# Reading a nanobody interface on a Kribbella DUF7674 domain

The target is a DUF7674 domain-containing protein from Kribbella.

Target sequence: MITFAQLPSLLVEWFQSAEEPVRTLIRERPGEGAVLTFGIVSECFWWGIFEPALRVHDVDVIVRCLRVAERLLDEGDQVIQDALVVRVLDYLSDPSWQEVVRLYSGPKA

Starting design, a nanobody, with residues numbered sequentially along each chain: QVQLAETGGGLVQPGGARTLSCAASESISSFDVLGWYRQAPGKPRELVAEITGRGITNYGDSLKGRFTISRDNAANTVNLQMNNLAPEDTALYYCNAVIFGRGGTRDYWGQGTQVTVSS

Computed backbone of the complex, before any changes:
């Protein structure tokens, strides 16, 4: 099980470009549990990586983001799962992204 | 602008209980995370409890299961039940509400309510 405390470092490991945004957010929100987790998922992952990749149709990054989201939904704790549902899956339900999600997602996404 | 108002503070005997309540000027269902924080004199602010829009709770490490956060959508409040209070729980308690969105993160804080646990 992936805990919300582990998520910041794991996101940087999965996406090196997230290092500075994650570090900045941790500095801004020290000692905040679910608030930090929602911030990591919303600001660093969705707005920082996934949504930009969707906009420019960067297939390699899109597929990696889908696999990360699927893994977090499968292996993440309840705080991680709640943040993903609210700040990633809800956005992915937009008709603009339905085709891309259908083509590249697995059964869990 | 969202306003948060805490009530329920005051003087409490050791071992006592108290419920803090936070009323919001907008529907509490519109926030992603609601929470309670506290700050004792000379100490940094610390997380007490938080609850997500889907009801997932998280608590600060030092509370030992004595505190419970809940939402009351009908009353439009977020509440903190505190049990078995001790002098180390003396602090100013703040309500917090956070929304994450494309325009950036928006944090809202109440003015705080003082809880004082006497010897």
């Amino acid at each position: 099980m992936i805990t919300f405390a582990q998520l910041p470092s794991l996101l940087v490991e999965w996406f090196q470009s997230a290092e500075e945004p994650v570090r900045t957010l941790i500095r801004e929100r020290p000692g905040e549990g679910a608030v930090l987790t929602f911030g990591i998922v919303s600001e660093c992952f969705w707005w920082g990586i996934f949504e930009p990749a969707l906009r420019v149709h960067d297939v390699d990054v899109i597929v990696r983001c889908l696999r990360v989201a699927e893994r977090l939904l499968d292996e993440g704790d309840q705080v991680i799962q709640d943040a993903l549902v609210v700040r990633v899956l809800d956005y992915l339900s937009d008709p603009s992204w339905q085709e891309v999600v259908r083509l590249y997602s697995g059964p869990k996404a | 602008q969202v306003q948060l108002a805490e009530t329920g503070g005051g003087l409490v005997q050791p071992g006592g209980a108290r419920t803090l309540s936070c009323a919001a000027s907008e529907s509490i269902s519109s926030f992603d995370v609601l929470g309670w924080y506290r700050q004792a004199p000379g100490k940094p602010r610390e997380l007490v409890a938080e609850i997500t829009g889907r009801g997932i709770t998280n608590y600060g490490d030092s509370l030992k299961g004595r505190f419970t956060i809940s939402r009351d959508n009908a009353a439009n409040t977020v509440n903190l039940q505190m049990n078995n209070l001790a002098p180390e729980d003396t602090a100013l308690y703040y309500c917090n509400a956070v929304i994450f969105g494309r325009g950036g993160t928006r944090d809202y804080w109440g003015q705080g309510t003082q809880v004082t646990v006497s010897s």

Every structure and every effect described here is computed by a structure prediction model, and no experiment has confirmed any of them.

## CDR1 and CDR2 around target residues F38 and D82

Round 1. The parent sequence is always the best design so far, which here is the starting design. Does D32S/R54N give this binder better affinity for the target than the parent sequence has?

Result: No, the predicted affinity is far poorer, and the parent sequence stays. In the parent, D32 in CDR1 packs against the target's F38 and forms a salt bridge with its R87. S32 keeps only a hydrogen bond to R87. R54 in CDR2 packs on the target's D82 and V85 and pairs its charge with D82, while N54 keeps a hydrogen bond and some packing at D82 alone. Elsewhere, the binder's F100 loses its backbone hydrogen bond to R87, and its N58 loses F4. Giving up two charge pairs at once is a likely reason, though the round cannot say which loss matters more.

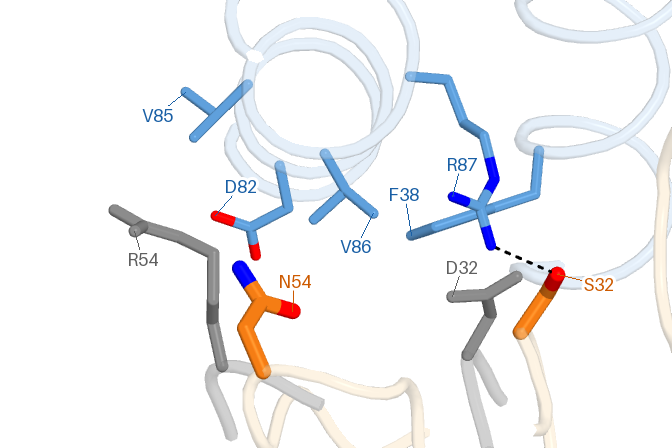
Close-up of D32S and R54N near target residues F38, D82, V85, V86 and R87, with old side chains gray, new ones orange and the target's residues blue. Dashes in these pictures mark polar contacts in a single prediction; the text follows the consensus of the predictions, so the two can differ.

Round 2. Is binding to the target enhanced by the V33A/F100Y variant?

Result: No, it is predicted to be strongly diminished, and the parent sequence is kept. V33 in CDR1 packs on the target's A34, V35 and F38. F100 in CDR3 covers V35, F38, G39 and S42, and its backbone hydrogen-bonds to R87. The variant yields no trustworthy placement, so its new contacts cannot be read. Alanine is smaller than valine, and tyrosine adds a polar hydroxyl, so a poorer fit to this mostly nonpolar patch is plausible. The two replacements are not separated.

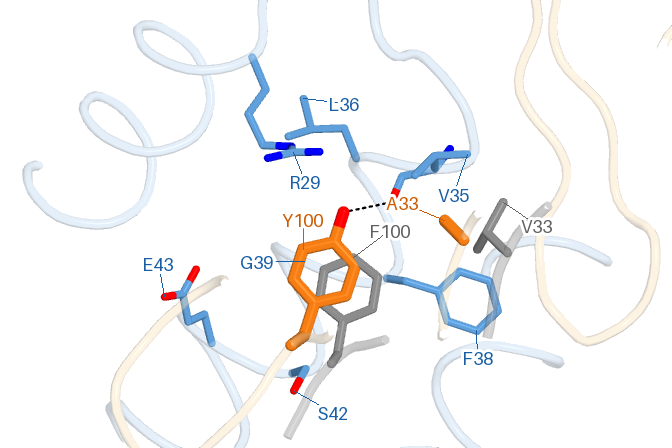
Close-up of V33A and F100Y, with target residues R29, V35, L36, F38, G39, S42 and E43.

Round 3. In which direction does E50G/G101K push binding?

Result: Nowhere; the prediction is about level, and the parent sequence stays. E50 in CDR2 packs on the target's G33 and A34 and hydrogen-bonds to the backbone of A34. G50 has no lasting contact there. The binder's N58 now packs on A34 and hydrogen-bonds to its backbone, which may offset the loss. In CDR3, K101 only grazes the target's W47, much as G101 does. Small packing losses also appear: R54 leaves V85, and I56 leaves D82.

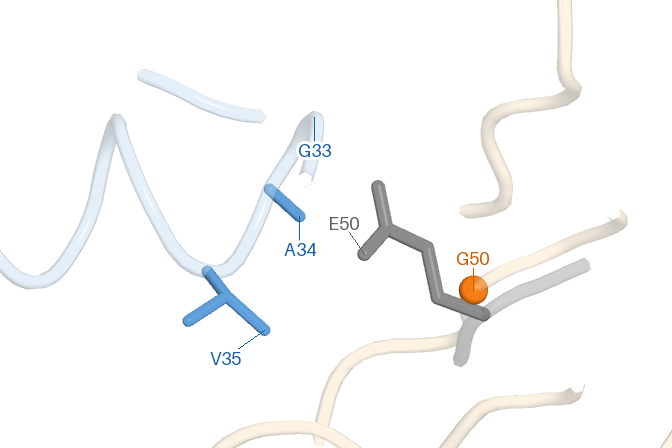
Close-up of E50G, with target residues G33, A34 and V35.

## CDR2 positions 52 and 53, and the CDR3 loop

Round 4. Would G53K/T105L hurt how this binder sticks to the target?

Result: No, it should help, according to the prediction, and both replacements are carried forward into a new parent sequence. G53 in CDR2 merely brushes the target's D82, whereas K53 packs on V86, at the price of bringing its positive charge near that of R87. T105 in CDR3 gives up a hydrogen bond to the target's E43, and L105 makes only light contact with L25 and R29. Meanwhile the backbones of the binder's R54 and G104 gain hydrogen bonds to D82 and E43. Lysine's greater length probably explains the reach to V86, but the gain belongs to the pair.

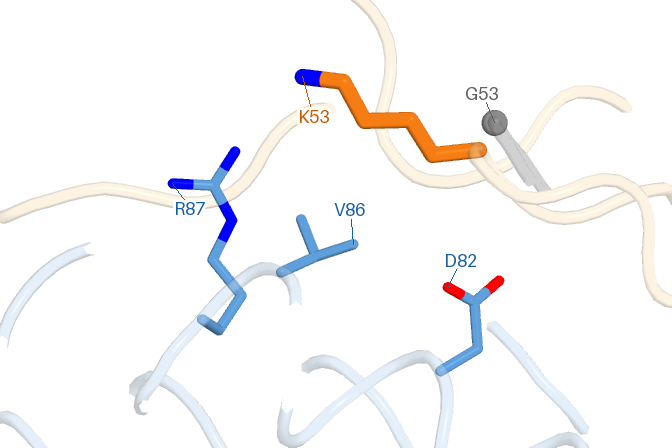
Close-up of G53K, with target residues D82, V86 and R87.

Round 5. True or false: the E50R/N96W/D107E variant binds the target less tightly than the parent sequence does.

Result: True, it is predicted to bind far less tightly, so the parent sequence stands. E50 contacts the target's A34 as before, while N96 and D107 in CDR3 both hold R29, the first by a hydrogen bond and the second by a salt bridge. No dependable pose emerges for the variant. R50 reverses a charge and W96 is much bulkier than asparagine, so either may contribute. E107 keeps its negative charge, so lost charge there is not the explanation.

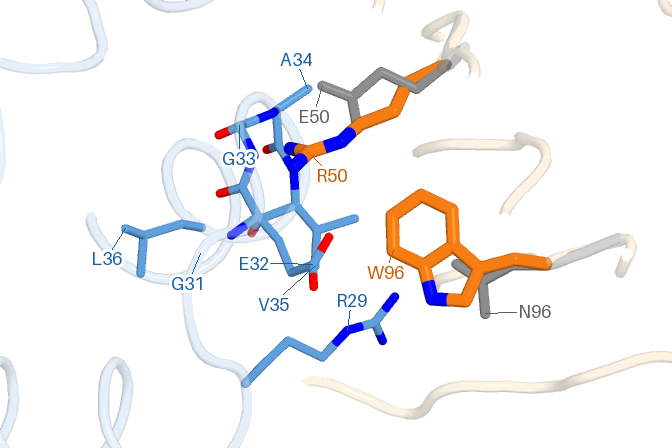
E50R and N96W, the variant laid onto the earlier design's pose, with target residues R29, G31, E32, G33, A34, V35 and L36.

Round 6. Does T52L/G103D give this binder better affinity for the target than the parent sequence has?

Result: No, the predicted affinity is plainly poorer, and the parent sequence is retained. T52 in CDR2 packs on the target's F38 and hydrogen-bonds to D82. L52 touches more of the target, namely A34, F38, V79 and D82, but leucine's side chain cannot hydrogen-bond, and this may be part of the cost. In CDR3, D103 loses the slight contact G103 has with E43. The binder's V33 also loses A34, R54 its backbone hydrogen bond to D82, and I56 its packing on V79.

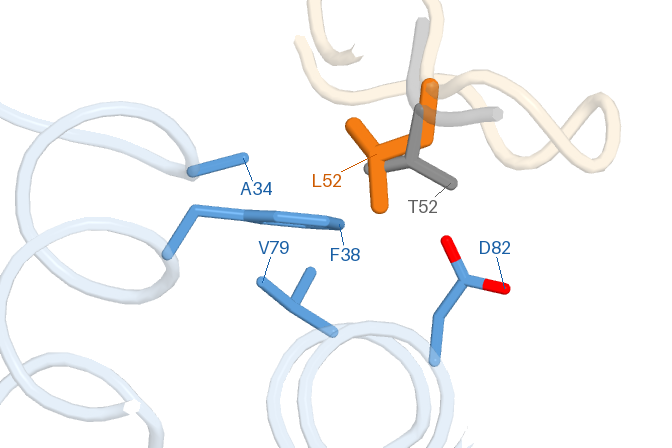
Close-up of T52L, with target residues A34, F38, V79 and D82.

Round 7. Is binding to the target enhanced by the T52I/L105I/D107F variant?

Result: No, it is predicted to be greatly diminished, and the parent sequence remains. The parent has T52 bonded to the target's D82, L105 lightly touching L25 and R29, and D107 in a salt bridge with R29. The variant's pose is too uncertain to show what replaces them. Isoleucine cannot supply the hydrogen bond, nor phenylalanine the charge, so lost polar contacts are a reasonable suspicion. The share of each replacement is unknown.

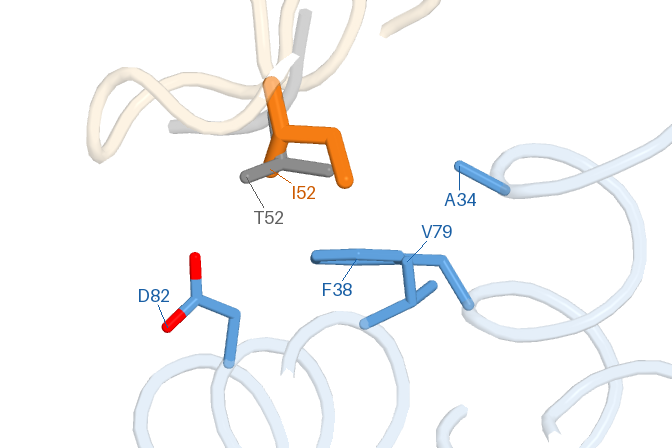
Close-up of T52I, with target residues A34, F38, V79 and D82.

## CDR3 positions 96 and 100, with their CDR2 neighbors

Round 8. In which direction does N96V/F100M push binding?

Result: Sharply downward, by the prediction, and the parent sequence stays. N96 hydrogen-bonds to the target's R29, and V96 finds no stable partner. F100 packs on V35, F38, G39, S42 and E43, with a backbone hydrogen bond to R87. M100 keeps V35 and F38 and packs on R87, but loses the rest, including that bond. The binder's L105 gains packing on R29, while K53 loses V86. Valine cannot hydrogen-bond through its side chain and methionine has no aromatic ring, so both changes may weaken the site.

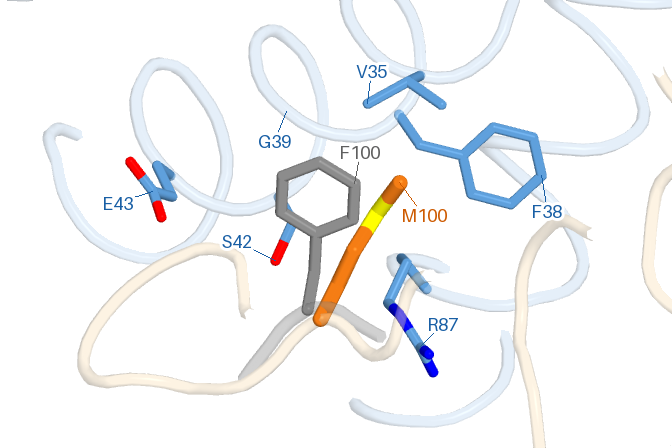
Close-up of F100M, with target residues V35, F38, G39, S42, E43 and R87.

Round 9. Would T52Y/F100Y hurt how this binder sticks to the target?

Result: Yes, it's predicted to hurt badly, and neither replacement is kept. T52 contributes packing on the target's F38 and a hydrogen bond to D82, and F100 fills the patch around V35, F38 and G39. The variant has no pose firm enough to interpret, so the contacts leave the result unexplained. One possibility is size, since tyrosine is far larger than threonine at position 52.

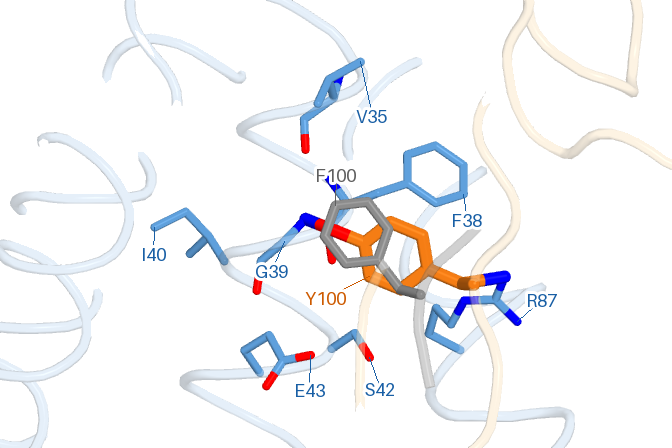
Close-up of F100Y, with target residues V35, F38, G39, I40, S42, E43 and R87.

Round 10. True or false: the E50I/N58L/D107G variant binds the target less tightly than the parent sequence does.

Result: True, the prediction is for much looser binding, and the parent sequence carries on. E50 reaches the target's A34, N58 in CDR2 packs on F4, and D107 pairs its charge with R29. Again the predicted placement is unreliable, so no replacement contacts can be described. All three replacements remove a polar or charged side chain, and G107 certainly cannot form the salt bridge. That loss may matter, but the three are not tested apart.

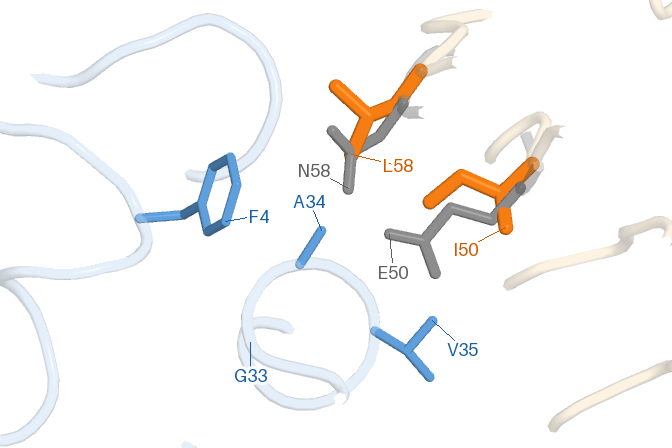
Close-up of E50I and N58L, with target residues F4, G33, A34 and V35.

## The CDR2 edge near F4, Q78 and V79, and the CDR3 loop

Round 11. Does I56M/N58W give this binder better affinity for the target than the parent sequence has?

Result: No, the predicted affinity is poorer by a clear step, and the parent sequence is unchanged. I56 in CDR2 packs on the target's Q78, V79 and D82, and M56 keeps the first two but not D82. W58 holds F4, as N58 does, and adds V79. The binder's R54 loses its backbone hydrogen bond to D82. Larger side chains bring little extra contact here, and the weakened hold on D82 may be the cost.

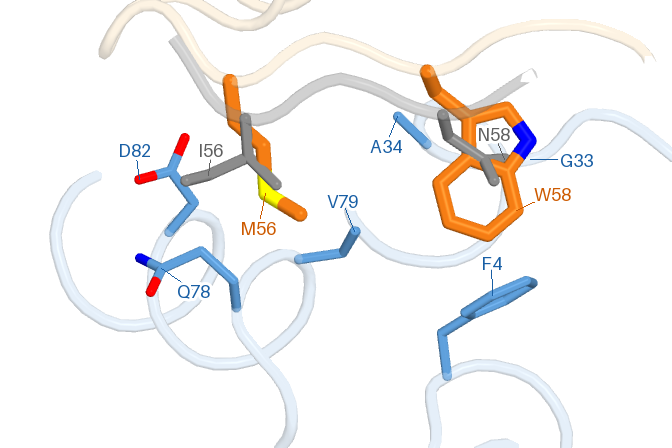
Close-up of I56M and N58W, with target residues F4, G33, A34, Q78, V79 and D82.

Round 12. Is binding to the target enhanced by the D32F/F100Y/G101K variant?

Result: No, it is predicted to be severely diminished, and the parent sequence stays. The binder is also modelled in a different pose. D32 leaves the target's F38 and R87, and F32 packs on L92, S93 and V101 instead. F100 gives up its patch around F38, while Y100 hydrogen-bonds to E70 and packs on E70, L73, L89, L92 and S105. K101 has no lasting contact, where G101 grazes S42, E43 and W47. Phenylalanine cannot pair with R87's charge, which may loosen the original site.

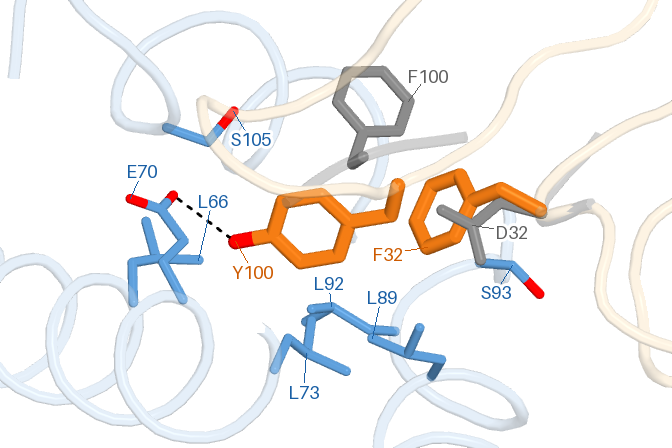
D32F and F100Y, the old binder laid onto the new pose, with target residues L66, E70, L73, L89, L92, S93 and S105.

Round 13. In which direction does I56P/G104N/L105I push binding?

Result: Upward, by the prediction, and all three replacements join the parent sequence. P56 keeps the packing of I56 on the target's Q78, V79 and D82. N104 drops the backbone hydrogen bond G104 makes to E43, but the backbone of the binder's G103 takes one up. I105 packs on E43, where L105 only skims L25 and R29. K53 gains a backbone hydrogen bond to D82, and F100 loses E43. The added hold on D82 may help, but the contacts explain the gain only in part and do not divide it among the three.

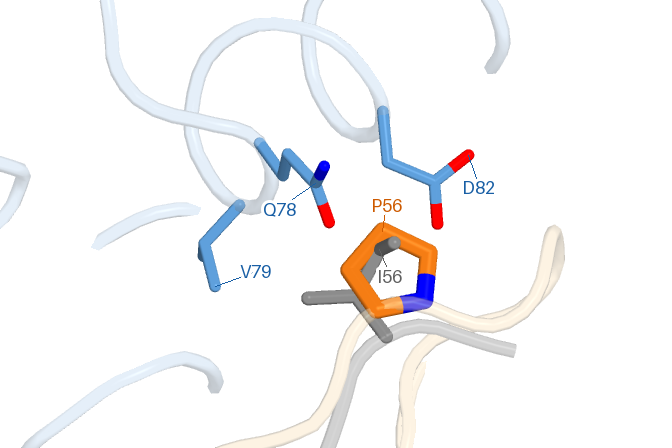
Close-up of I56P, with target residues Q78, V79 and D82.

## CDR1, CDR2 and CDR3 around the V35 and F38 patch

Round 14. Would K53Q/V98D/F100N hurt how this binder sticks to the target?

Result: Yes, it's predicted to hurt severely, and the parent sequence stays. K53 packs on the target's V86 and bonds to D82 through its backbone, V98 in CDR3 packs on V35, and F100 covers V35, F38, G39 and S42. The variant's pose cannot be trusted. Still, aspartate puts a charge, and asparagine a small polar group, where nonpolar side chains meet a largely nonpolar patch, a likely mismatch.

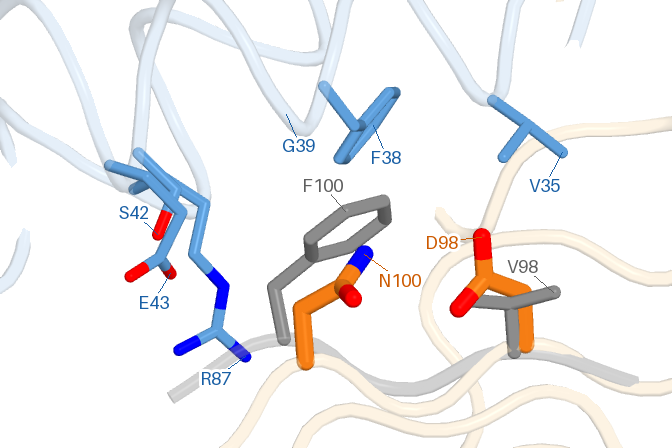
V98D and F100N, the variant laid onto the earlier design's pose, with target residues V35, F38, G39, S42, E43 and R87.

Round 15. True or false: the V33A/T52Y/P56I variant binds the target less tightly than the parent sequence does.

Result: True, it is expected to bind much less tightly, and the parent sequence is kept. V33 packs on the target's A34, V35 and F38, but A33 has no enduring contact, probably because it is smaller. Y52 packs on A34, F38 and V79 but lacks the hydrogen bond T52 makes to D82. I56 keeps Q78 and D82 and loses V79. Nearby, the binder's D32 loses F38, and K53 loses its backbone bond to D82.

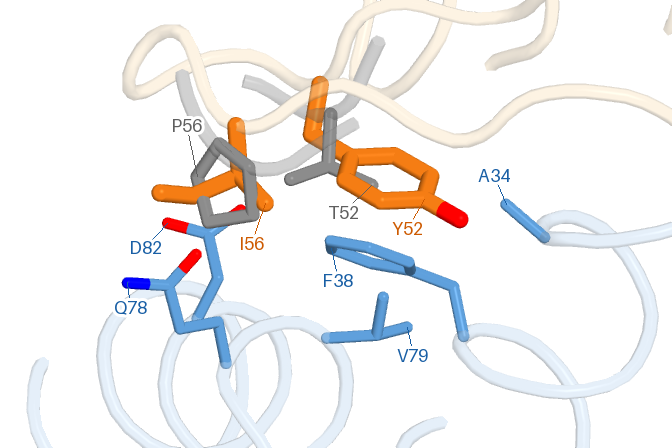
Close-up of T52Y and P56I, with target residues A34, F38, Q78, V79 and D82.

Round 16. Does R54H/F100H/G103R give this binder better affinity for the target than the parent sequence has?

Result: No, the predicted affinity is about equal, and the parent sequence stays. H54 keeps the backbone hydrogen bond to the target's D82 and adds one from its side chain, in place of R54's salt bridge and its packing on V85 and V86. H100 still packs on V35 and F38 and keeps the backbone bond to R87. It loses packing on G39 and S42 but hydrogen-bonds to the backbones of V35 and G39. R103 retains G103's backbone bond to E43. The new polar contacts may balance the lost packing.

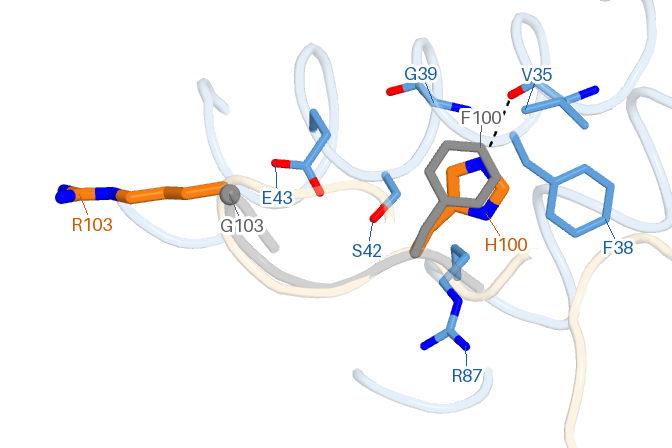
Close-up of F100H and G103R, with target residues V35, F38, G39, S42, E43 and R87.

## The finished interface

The best design overall is the parent sequence set in round 13. It differs from the start by G53K, I56P, G104N and T105I, and it is predicted to bind far better than the starting design.

Final design: QVQLAETGGGLVQPGGARTLSCAASESISSFDVLGWYRQAPGKPRELVAEITKRGPTNYGDSLKGRFTISRDNAANTVNLQMNNLAPEDTALYYCNAVIFGRGNIRDYWGQGTQVTVSS

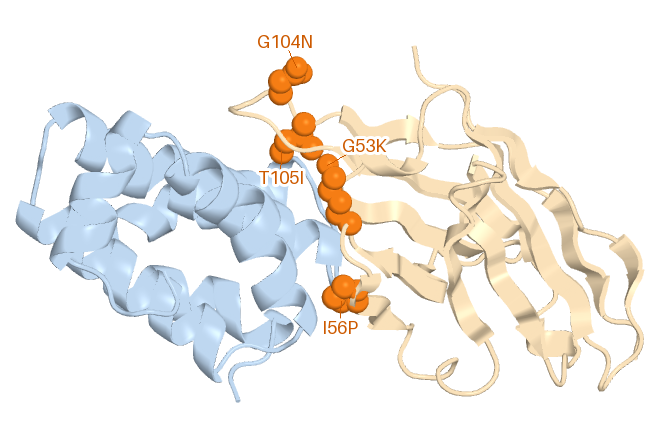
The whole final complex, target pale blue and binder pale orange, with the side chains that differ from the start shown as orange spheres.

## What this target wants from a binder

The predictions favor a nonpolar center. The binder's V33, V98 and F100 meet the target's A34, V35 and F38, and every variant that shrinks V33 or charges V98 fares far worse, though always alongside other replacements. At position 100, tyrosine, methionine and asparagine all appear in variants that fall far behind, while histidine appears in one that holds level. A flat aromatic side chain seems suitable, but tyrosine's repeated failures, never tested alone, advise caution.

Around that center, they favor matched polar contacts. D32 suits the target's R87, and neither serine nor phenylalanine serves in its place in the variants tried. T52 is small and hydrogen-bonds to D82; leucine, isoleucine and tyrosine all come with losses. R54 also suits D82, though histidine appears tolerable. N96 and D107 both hold R29, and every variant that alters either one drops sharply, again in company.

Other positions allow more freedom. E50 can become glycine in a variant that holds level, yet arginine and isoleucine there accompany large losses. Lysine at 53 and proline at 56 belong to the gains, as does isoleucine at 105, but none is proven alone. N58 suits F4, and neither leucine nor tryptophan improves on it in the combinations tried.

What to avoid, then, is a charge facing V35, a bulky or purely nonpolar side chain in place of T52, and the loss of the polar partners of R29 and R87. More contact is not automatically better: L52 touches more of the target than T52 does, and its variant is still predicted to bind less well.